# Designing a Minibinder Against a DNA-Entry Nuclease: Reading an Interface Through Its Mutants

Target, a DNA-entry nuclease from Bacillales (possibly one domain of it): MNKKITYVLLFILLFSILYYNKDPFLAVLRNVNGQPTVTLSVPSERFPETAAHIKSAIRHGEPDICTIDRKGAEENRKHSLKGVPTKKGFDRDEFPMAMCAEGGQGADIEYISPSDNRGAGSWIANQLEKYKDGTKVKIVVE

Starting minibinder: MNEELREFLEEYKAKHPEKAYLYSNPEGLEVLERLVLKPEPEDGPSPLSGGYTAEENRALFQYFSVEDFFDFLRRFEERRAR

Predicted structure:
């Protein structure tokens, strides 16, 4: 095949790939530069205690970015909850979440109802299931 | 079944017959009891969801909508607090 024709066809193919895949490509570039590629809006009417905790934690200086790190979450929870006893009838809510690389030691801890905490947690897990580890998520409350 | 949960479930059935799918399947009912009665563990076994493991969430999603399950749990908590 003529080399000039081959280069034209490869260019057209490359342009088509870039054009039809620009959204995932832009998401990769944002992730490399440390910018969030996904926004998670936690519904305050559905999870009022979790939402209030998130607002308070961010106001007190916790990051509102979650870099997903599922494999690190167990260790993060051990660090964040160290010295914070369980309380009967409550869950210890963490912000940033243990599944976030930003979580762990220094995370903000509040006692909230199990239904609110676990409801928000299960809802978030479901919303984020499709994203791989390393995805940067901006956490907001609505 | 735990006695307090059994009593609540009878009350719930009377008030919410439209939610029968939550308690009519024996396998689903076993999951319901296990998750509703789960205490918060000392060392925190749920890396993704703040209280339930990934395996527990998969079982939850297999049998229940998130909205219905956690509404059930919230109502049970309110009953226990009276």
């Amino acid at each position: 095949m003529n080399k000039k024709i081959t280069y034209v066809l490869l260019f057209i193919l490359l342009f088509s790939i870039l054009y039809y895949n620009k959204d995932p490509f832009l998401a990769v570039l944002r992730n490399v530069n440390g910018q969030p590629t996904v926004t998670l809006s936690v519904p305050s009417e559905r999870f009022p205690e979790t939402a209030a905790h998130i607002k308070s934690a961010i106001r007190h200086g916790e990051p509102d970015i979650c870099t997903i790190d599922r494999k690190g979450a167990e260790e993060n929870r051990k660090h964040s909850l160290k010295g914070v006893p369980t309380k009967k009838g409550f869950d210890r809510d963490e912000f940033p979440m243990a599944m976030c690389a930003e979580g762990g030691q220094g995370a903000d801890i509040e006692y909230i109802s199990p239904s609110d905490n676990r409801g928000a947690g299960s809802w978030i897990a479901n919303q984020l299931e499709k994203y791989k580890d390393g995805t940067k998520v901006k956490i907001v409350v609505e | 079944m735990n006695e307090e949960l059994r009593e609540f479930l009878e009350e719930y059935k009377a008030k919410h017959p439209e939610k029968a799918y939550l308690y009519s399947n024996p396998e689903g009912l076993e999951v319901l009891e296990r998750l509703v009665l789960k205490p918060e563990p000392e060392d925190g076994p749920s890396p993704l969801s703040g209280g339930y493991t990934a395996e527990e969430n998969r079982a939850l999603f297999q049998y229940f909508s998130v909205e219905d399950f956690f509404d059930f749990l919230r109502r049970f908590e309110e009953r226990r607090a009276r």

Every structure and every binding outcome here was computed; no affinity was measured in a laboratory.

## The site

The target's surface combined helices, a strand bearing Asp91 and Arg92, and nearby loops. Four target arginines, Arg70, Arg77, Arg92 and Arg118, gave it much positive charge, while Pro114, Ser115 and Gly119 formed a less charged edge.

The binder met it with three elements. Its long loop carried Glu40, which formed salt bridges with target Arg77 and Arg92, and Tyr52, which lay against target Arg118. Its helix 4 offered Asn57 and Phe61 to target Ser122. Its helix 5 placed Phe70, Leu73 and Glu77 along the Ser115 edge.

Each mutant below was built on the current lead, the best design up to that point.

## The binder's loop and the target's arginines

The first mutant combined P47K and Y52V. Compared with the current lead, its binding outcome was predicted to be a loss, and a large one. Binder Pro47 had made only light contact with target Ala73, Ala98 and Met99, while Tyr52 had covered target Arg118. The mutant's placement could not be modelled reliably, so its new contacts cannot be read. Valine's lack of an aromatic ring may have cost cover over the arginine, but the two substitutions were not separated. The lead stayed in place.

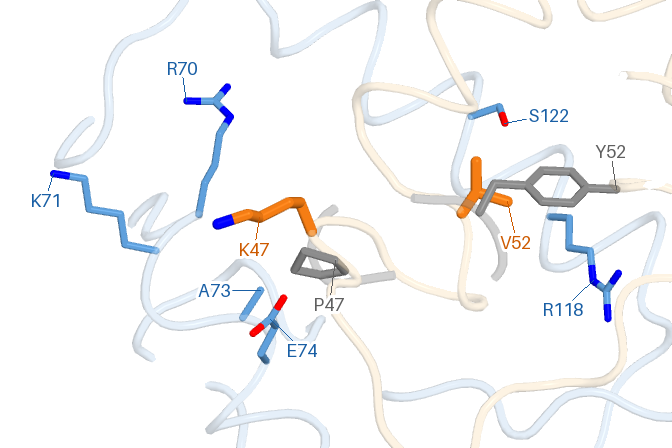
P47K and Y52V near target Arg70, Ala73, Glu74 and Arg118, with the old side chains gray, the new ones orange and the target's residues blue. Each close-up shows one of several predicted models, with close polar atoms joined by dashes; the discussion ignores those that don't recur across predictions.

The next mutant carried E40N and P45I. Here is what the pair did to this binder: it was predicted to lower affinity by a large margin. Binder Glu40 had bridged target Arg77 and Arg92, despite the like charge of Asp91 nearby. Asn40 instead hydrogen-bonded to target Asp91 and Arg118. Residue 45 touched target Arg77 only lightly before and after, and binder Val66 gained packing on target Trp123. The likely cost was charge: asparagine is neutral and cannot form a salt bridge with arginine. The lead was kept.

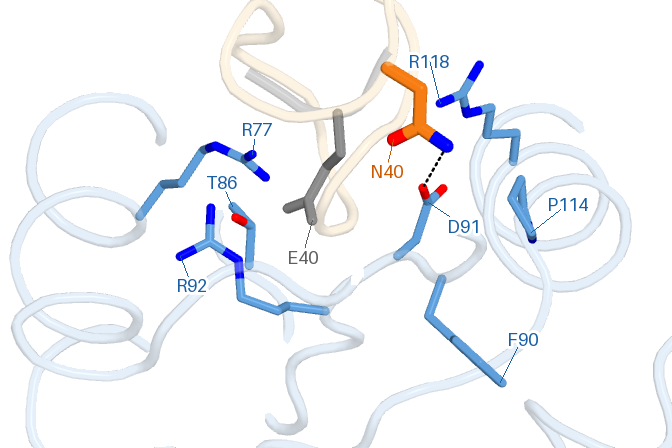
E40N beside target Arg77, Asp91, Arg92 and Arg118.

Then came S49A with R74P. This variant was predicted to bind the target worse, a plain loss rather than a large one. Ala49 kept the loop's packing on target Gly121 and added Ile124, while Pro74, in helix 5, packed on target Ser115, which Arg74 had only grazed. Binder Leu35 and Ser46 also gained hydrogen bonds, to target Arg118 and to the backbone of target Ala73. Only Phe61's packing on target Asn126 disappeared. These contacts do not explain the loss, and the lead did not change.

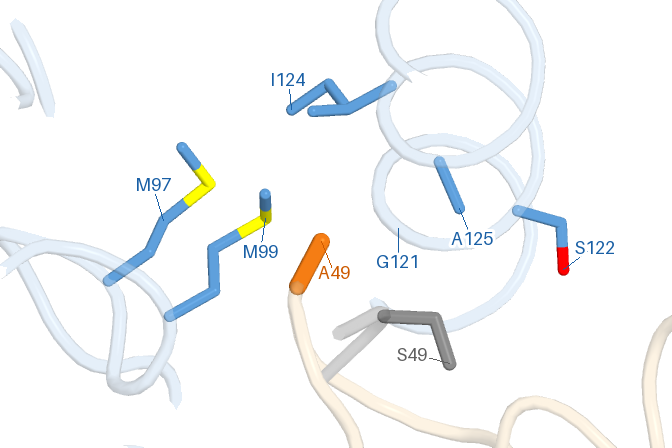
S49A near target Met97, Met99, Gly121 and Ile124.

## Helix 5 and the Pro114–Ser115 edge

The next mutant joined G51I, L73A and E77D. The set was predicted to be unfavorable for binding, strongly so. Ile51 packed on target Arg118, and binder Ser49 gained target Met99. On helix 5, however, Ala73 merely grazed target Ser115, where Leu73 had packed. Asp77 kept its hydrogen bonds to Ser115 but lost Glu77's packing on Pro114 and Ser115. The smaller side chains probably covered this edge less well, though no single substitution can be blamed. The lead remained.

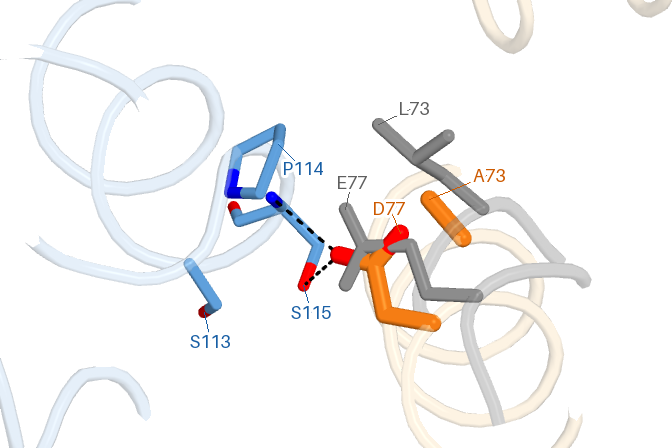
L73A and E77D facing target Ser113, Pro114 and Ser115.

G44D, Y52F and F70Y were tested together. Against the current lead, the predicted binding outcome was a large loss. Asp44 touched target Arg77 as lightly as Gly44 had, and Phe52 still packed on target Arg118. Tyr70 kept target Gly119 and gained Ser115, but left Arg118 and Ser122. Tyrosine's extra hydroxyl may have suited position 70 poorly; the combination leaves that uncertain. The lead carried on.

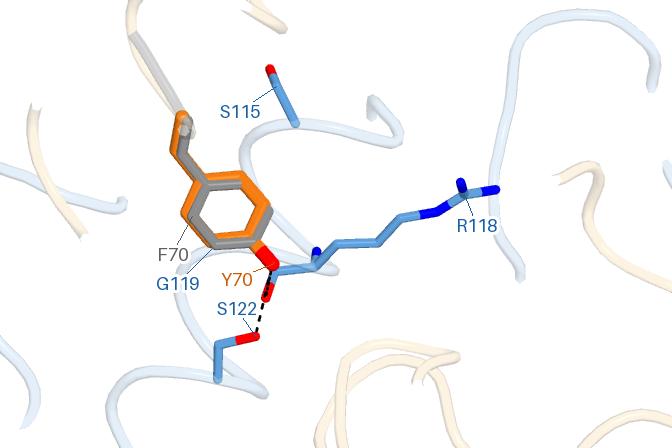
F70Y with target Ser115, Arg118, Gly119 and Ser122.

Another triple mutant held E42H, G50K and F70H. Here is what it did to this binder: it was predicted to lower affinity greatly. The whole pose shifted. Lys50 gained a salt bridge with target Asp93, hydrogen bonds to Thr50 and Asn117, and packing on several neighbors. His42 hydrogen-bonded to target Thr86, but Glu42's packing there and its backbone hydrogen bond to Arg92 were gone. His70 packed on target Phe47 and Gly119, no longer on Arg118 or Ser122. So many new contacts give no clear reason for the loss. The lead stood.

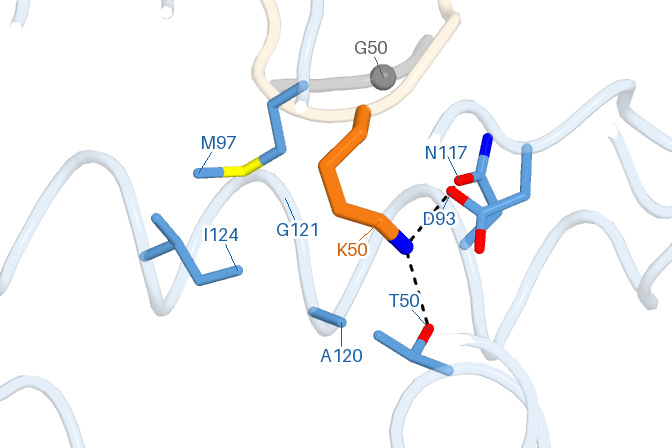
G50K near target Thr50, Asp93, Met97, Asn117 and Gly121.

N57G, R74K and E77T followed. This variant was predicted to bind much worse. In helix 4, Asn57 had packed on and hydrogen-bonded to target Ser122; Gly57 made no lasting contact. Binder Phe61 also lost its packing on target Ser122 and Asn126. In helix 5, Thr77 only brushed target Ser115, and Lys74 behaved much like Arg74. Glycine has no side chain with which to hold Ser122, a plausible part of the loss. The lead was unchanged.

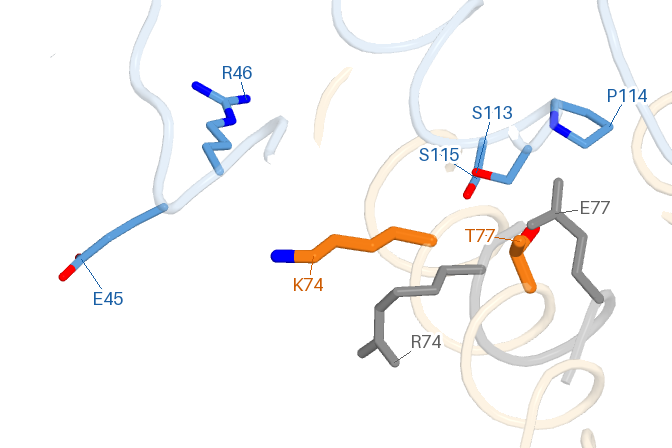
R74K and E77T near target Glu45, Arg46, Pro114 and Ser115.

## The loop against Glu74 and Thr86

The next mutant paired E42I with S46A. The pair was predicted to be favorable for binding, a plain gain. Ile42 touched target Thr86 only lightly, and Glu42's backbone hydrogen bond to target Arg92 was lost. Ala46, however, packed on target Glu74, where Ser46 had only grazed Arg77, and binder Ser49 gained target Met97. A small, nonpolar residue seems to have fitted at position 46, though E42I may have contributed too. This mutant became the current lead.

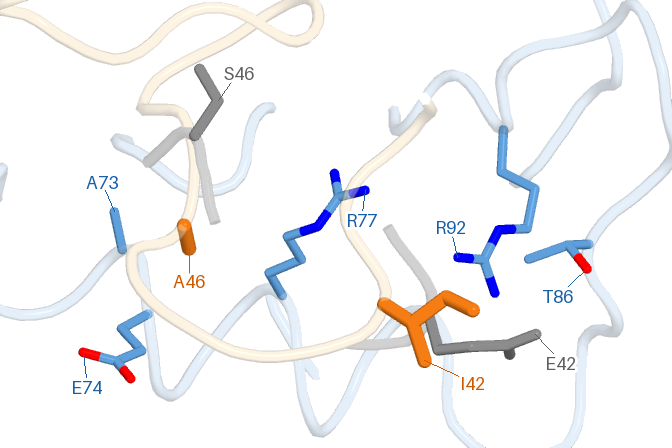
E42I and S46A near target Ala73, Glu74, Arg77, Thr86 and Arg92.

## Helix 4, helix 5 and the Glu129 corner

Onto that lead went N57R, F61L and F70M. The predicted binding outcome, compared with the lead, was a gain. Arg57 kept target Ser122, added packing on Ala125 and Asn126, and formed a salt bridge with Glu129. Binder Arg58 bridged Glu129 as well. Leu61 held target Asn126 but not Ser122. Met70 exchanged target Arg118 and Ser122 for Phe47, while keeping Ser115 and Gly119, and Val66 joined it on Phe47 and Gly119. Glu77 lost some of its contacts with the edge. The new opposite-charge pairing at Glu129 is a likely contributor, but the three arrived together. The mutant took over as the current lead.

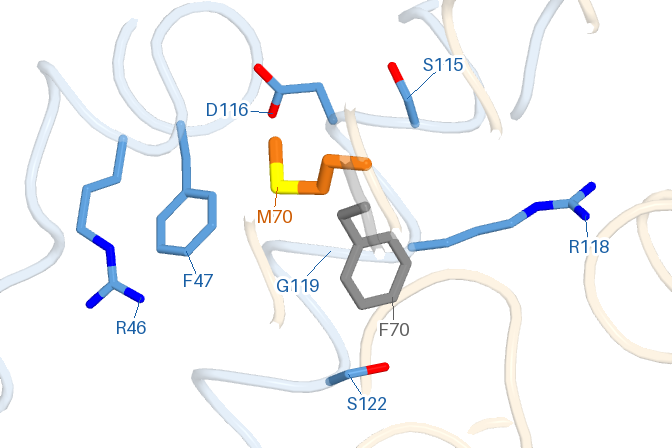
F70M near target Phe47, Ser115, Arg118, Gly119 and Ser122.

L73R and R74E were then introduced in helix 5. Here is what they did to this binder: they were predicted to lower affinity by a wide margin. Leu73 had packed on target Pro114 and Ser115, and Arg74 had just touched Ser115. No trustworthy pose emerged for the mutant. A charged arginine was probably a poor replacement for nonpolar Leu73, although R74E also reversed a charge. The lead was retained.

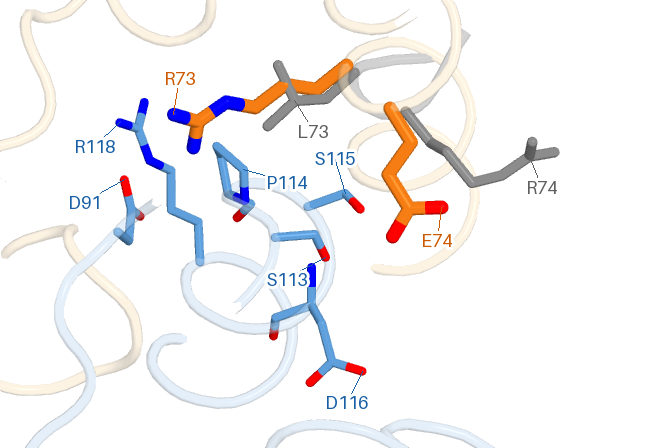
L73R and R74E, laid onto the earlier design's pose, near target Pro114, Ser115 and Asp116.

A46P and L73K made up the next mutant. It was predicted to bind far worse. Ala46 had packed on target Ala73 and Glu74, and Leu73 on target Pro114 and Ser115. Again the model could not place the binder dependably. Lysine, like arginine, brought charge to a nonpolar position, a plausible cause that A46P prevents us from isolating. The lead held.

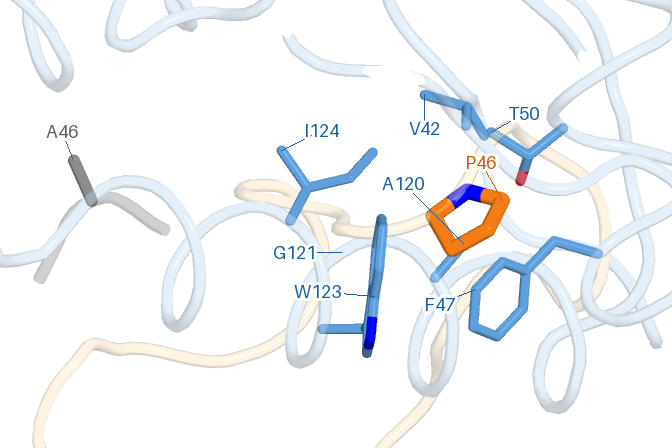
A46P, laid onto the earlier design's pose, near target Val42, Phe47, Thr50 and Trp123.

## Back along the loop

E40Q, G44A and L48R were combined next. Together they were predicted to be highly unfavorable for binding. Gln40 still packed on target Asp91 and Arg92 and hydrogen-bonded to Arg92's backbone, but the salt bridges to Arg77 and Arg92 were gone. Arg48 lost Leu48's packing on target Arg70 and Met99, along with a backbone hydrogen bond to Met99. Gly44's light touch on target Glu74 vanished, as did Pro41's backbone hydrogen bond to Arg77. Loss of Glu40's charge probably contributed. The lead was not replaced.

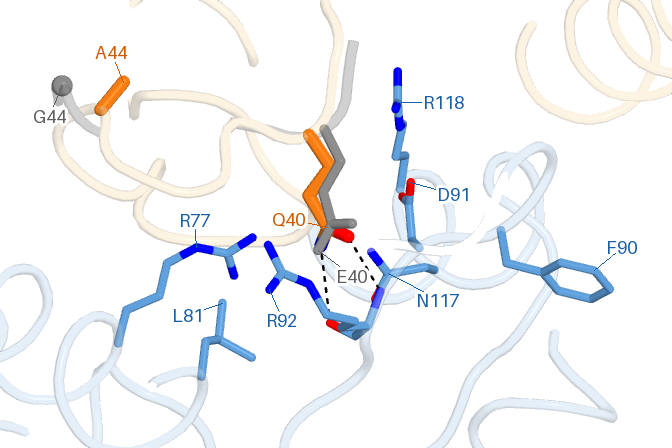
E40Q and G44A near target Arg77, Asp91, Arg92 and Arg118.

The following mutant contained K38Y, L48Q and Y52Q. Its predicted binding outcome was a loss against the lead, plain in size. The pose shifted. Tyr38 lost the backbone hydrogen bond to target Arg118, Gln48 reached nothing steadily, and Gln52 only skimmed Arg118. Binder Leu35 and Val36 gained backbone hydrogen bonds to Arg118, but Ile42 and Ala46 lost their packing on Thr86 and Glu74. Polar glutamine was probably a weak stand-in for Leu48. The lead persisted.

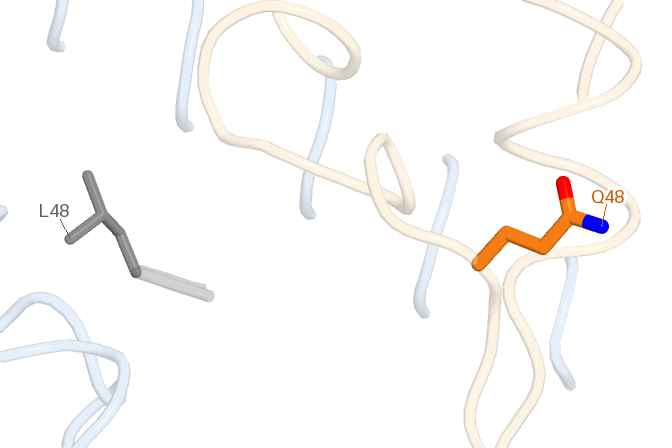
L48Q, with the old binder laid onto the new pose and no target residue close enough to be drawn.

A46L and G50Y came next. Here is what they did to this binder: they were predicted to lower affinity sharply. Leu46 left target Ala73 and Glu74 and merely grazed Arg92. Tyr50 made only light contact with target Arg77, Asn117 and Arg118. Binder Glu40 lost its packing on Asp91 and Arg92. The added bulk may have disturbed the loop, at either position or both. The lead was kept.

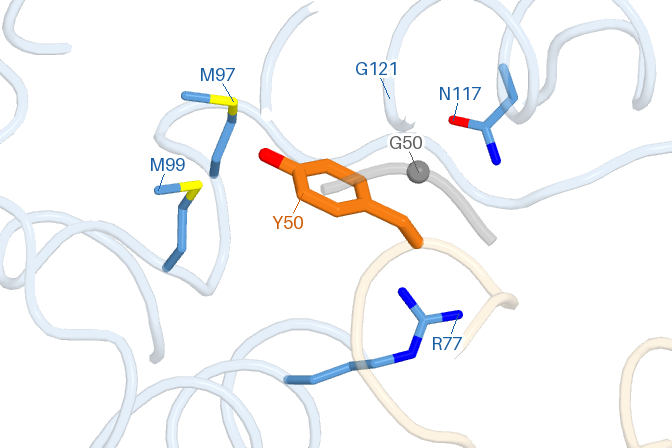
G50Y near target Arg77, Met97, Met99, Asn117 and Gly121.

I42V and M70L were both modest changes. The variant was nevertheless predicted to bind much worse. Val42 only brushed target Thr86 and Arg92, whereas Ile42 had packed on Thr86. Leu70 kept target Gly119 but lost Phe47 and Ser115. Binder Leu48 also lost its contacts with Met99. Both new side chains are slightly smaller, which may have reduced cover. The lead stayed.

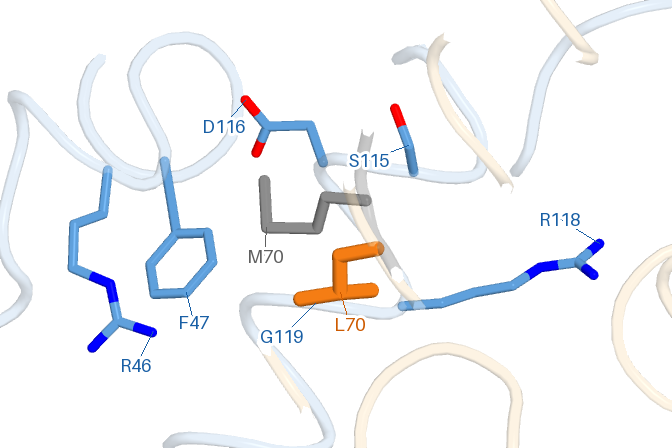
M70L near target Phe47, Ser115, Arg118 and Gly119.

## Helix 4 and the loop–helix junction

V36A and R57Q formed the next mutant. It was predicted to be strongly unfavorable for binding. Gln57 kept target Ser122 but lost Ala125, Asn126 and the salt bridge with Glu129. Ala36 lightly touched target Arg118, which Val36 had not. Ile42 and Ser49 also lost packing, on Thr86 and Gly121. Neutral glutamine cannot pair with Glu129's charge, a likely part of the cost. The lead remained.

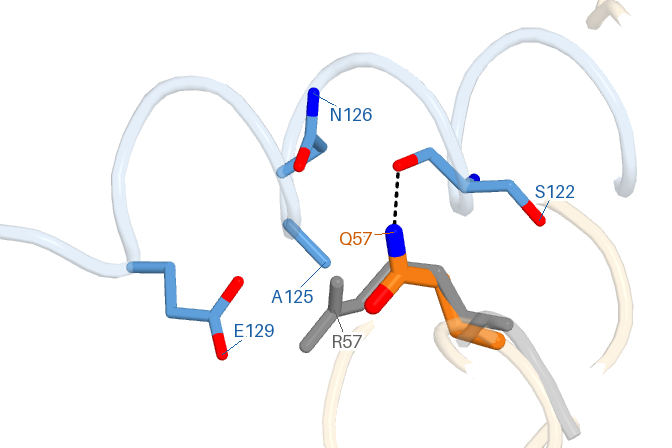
R57Q near target Ser122, Ala125, Asn126 and Glu129.

G51R was tested with R74F. The predicted binding outcome was a large loss against the lead. Gly51 had only touched target Asn117, and Arg74 only Ser115. The mutant had no dependable pose, and such slight earlier contacts do not explain the size of the loss. The lead was unchanged.

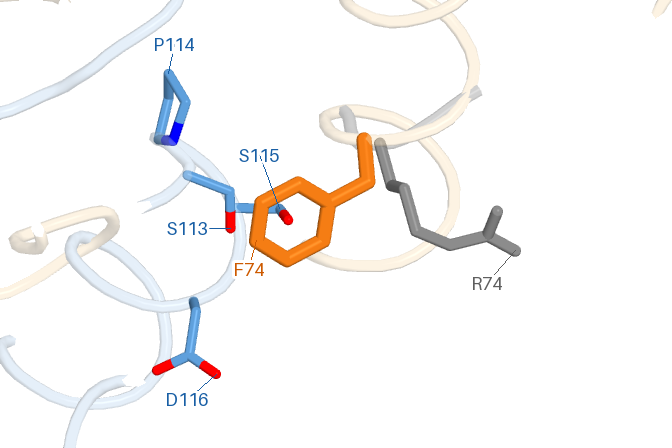
R74F, laid onto the earlier design's pose, near target Ser113, Pro114, Ser115 and Asp116.

## The best design

The best design overall was the lead carrying E42I, S46A, N57R, F61L and F70M, predicted to bind far better than the starting minibinder.

Best design: MNEELREFLEEYKAKHPEKAYLYSNPEGLEVLERLVLKPEPIDGPAPLSGGYTAEERRALLQYFSVEDFMDFLRRFEERRAR

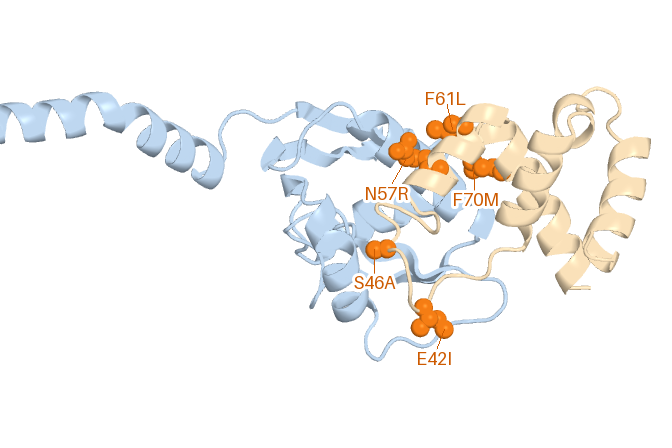
The whole complex, with the target pale blue, the binder pale orange and the side chains that differ from the start shown as orange spheres.

## What this target wants from a binder

The predictions favored an acidic residue at binder position 40, facing target Arg77 and Arg92; neither neutral amide served as well in the mutants that carried it. They favored leucine at 73, against Pro114 and Ser115, over alanine or a positive charge. At 57 they favored a long, positive side chain able to reach Glu129.

Other preferences are less certain, because substitutions always came together. Methionine looked best at 70, alanine at 46, leucine at 48, isoleucine at 42 and tyrosine at 52. Glycines 50 and 51 are best left alone, since every mutant with a larger residue there was predicted to lose affinity. Above all, avoid giving up the charge pairs or placing charge at position 73, and do not count new contacts as proof of a better binder.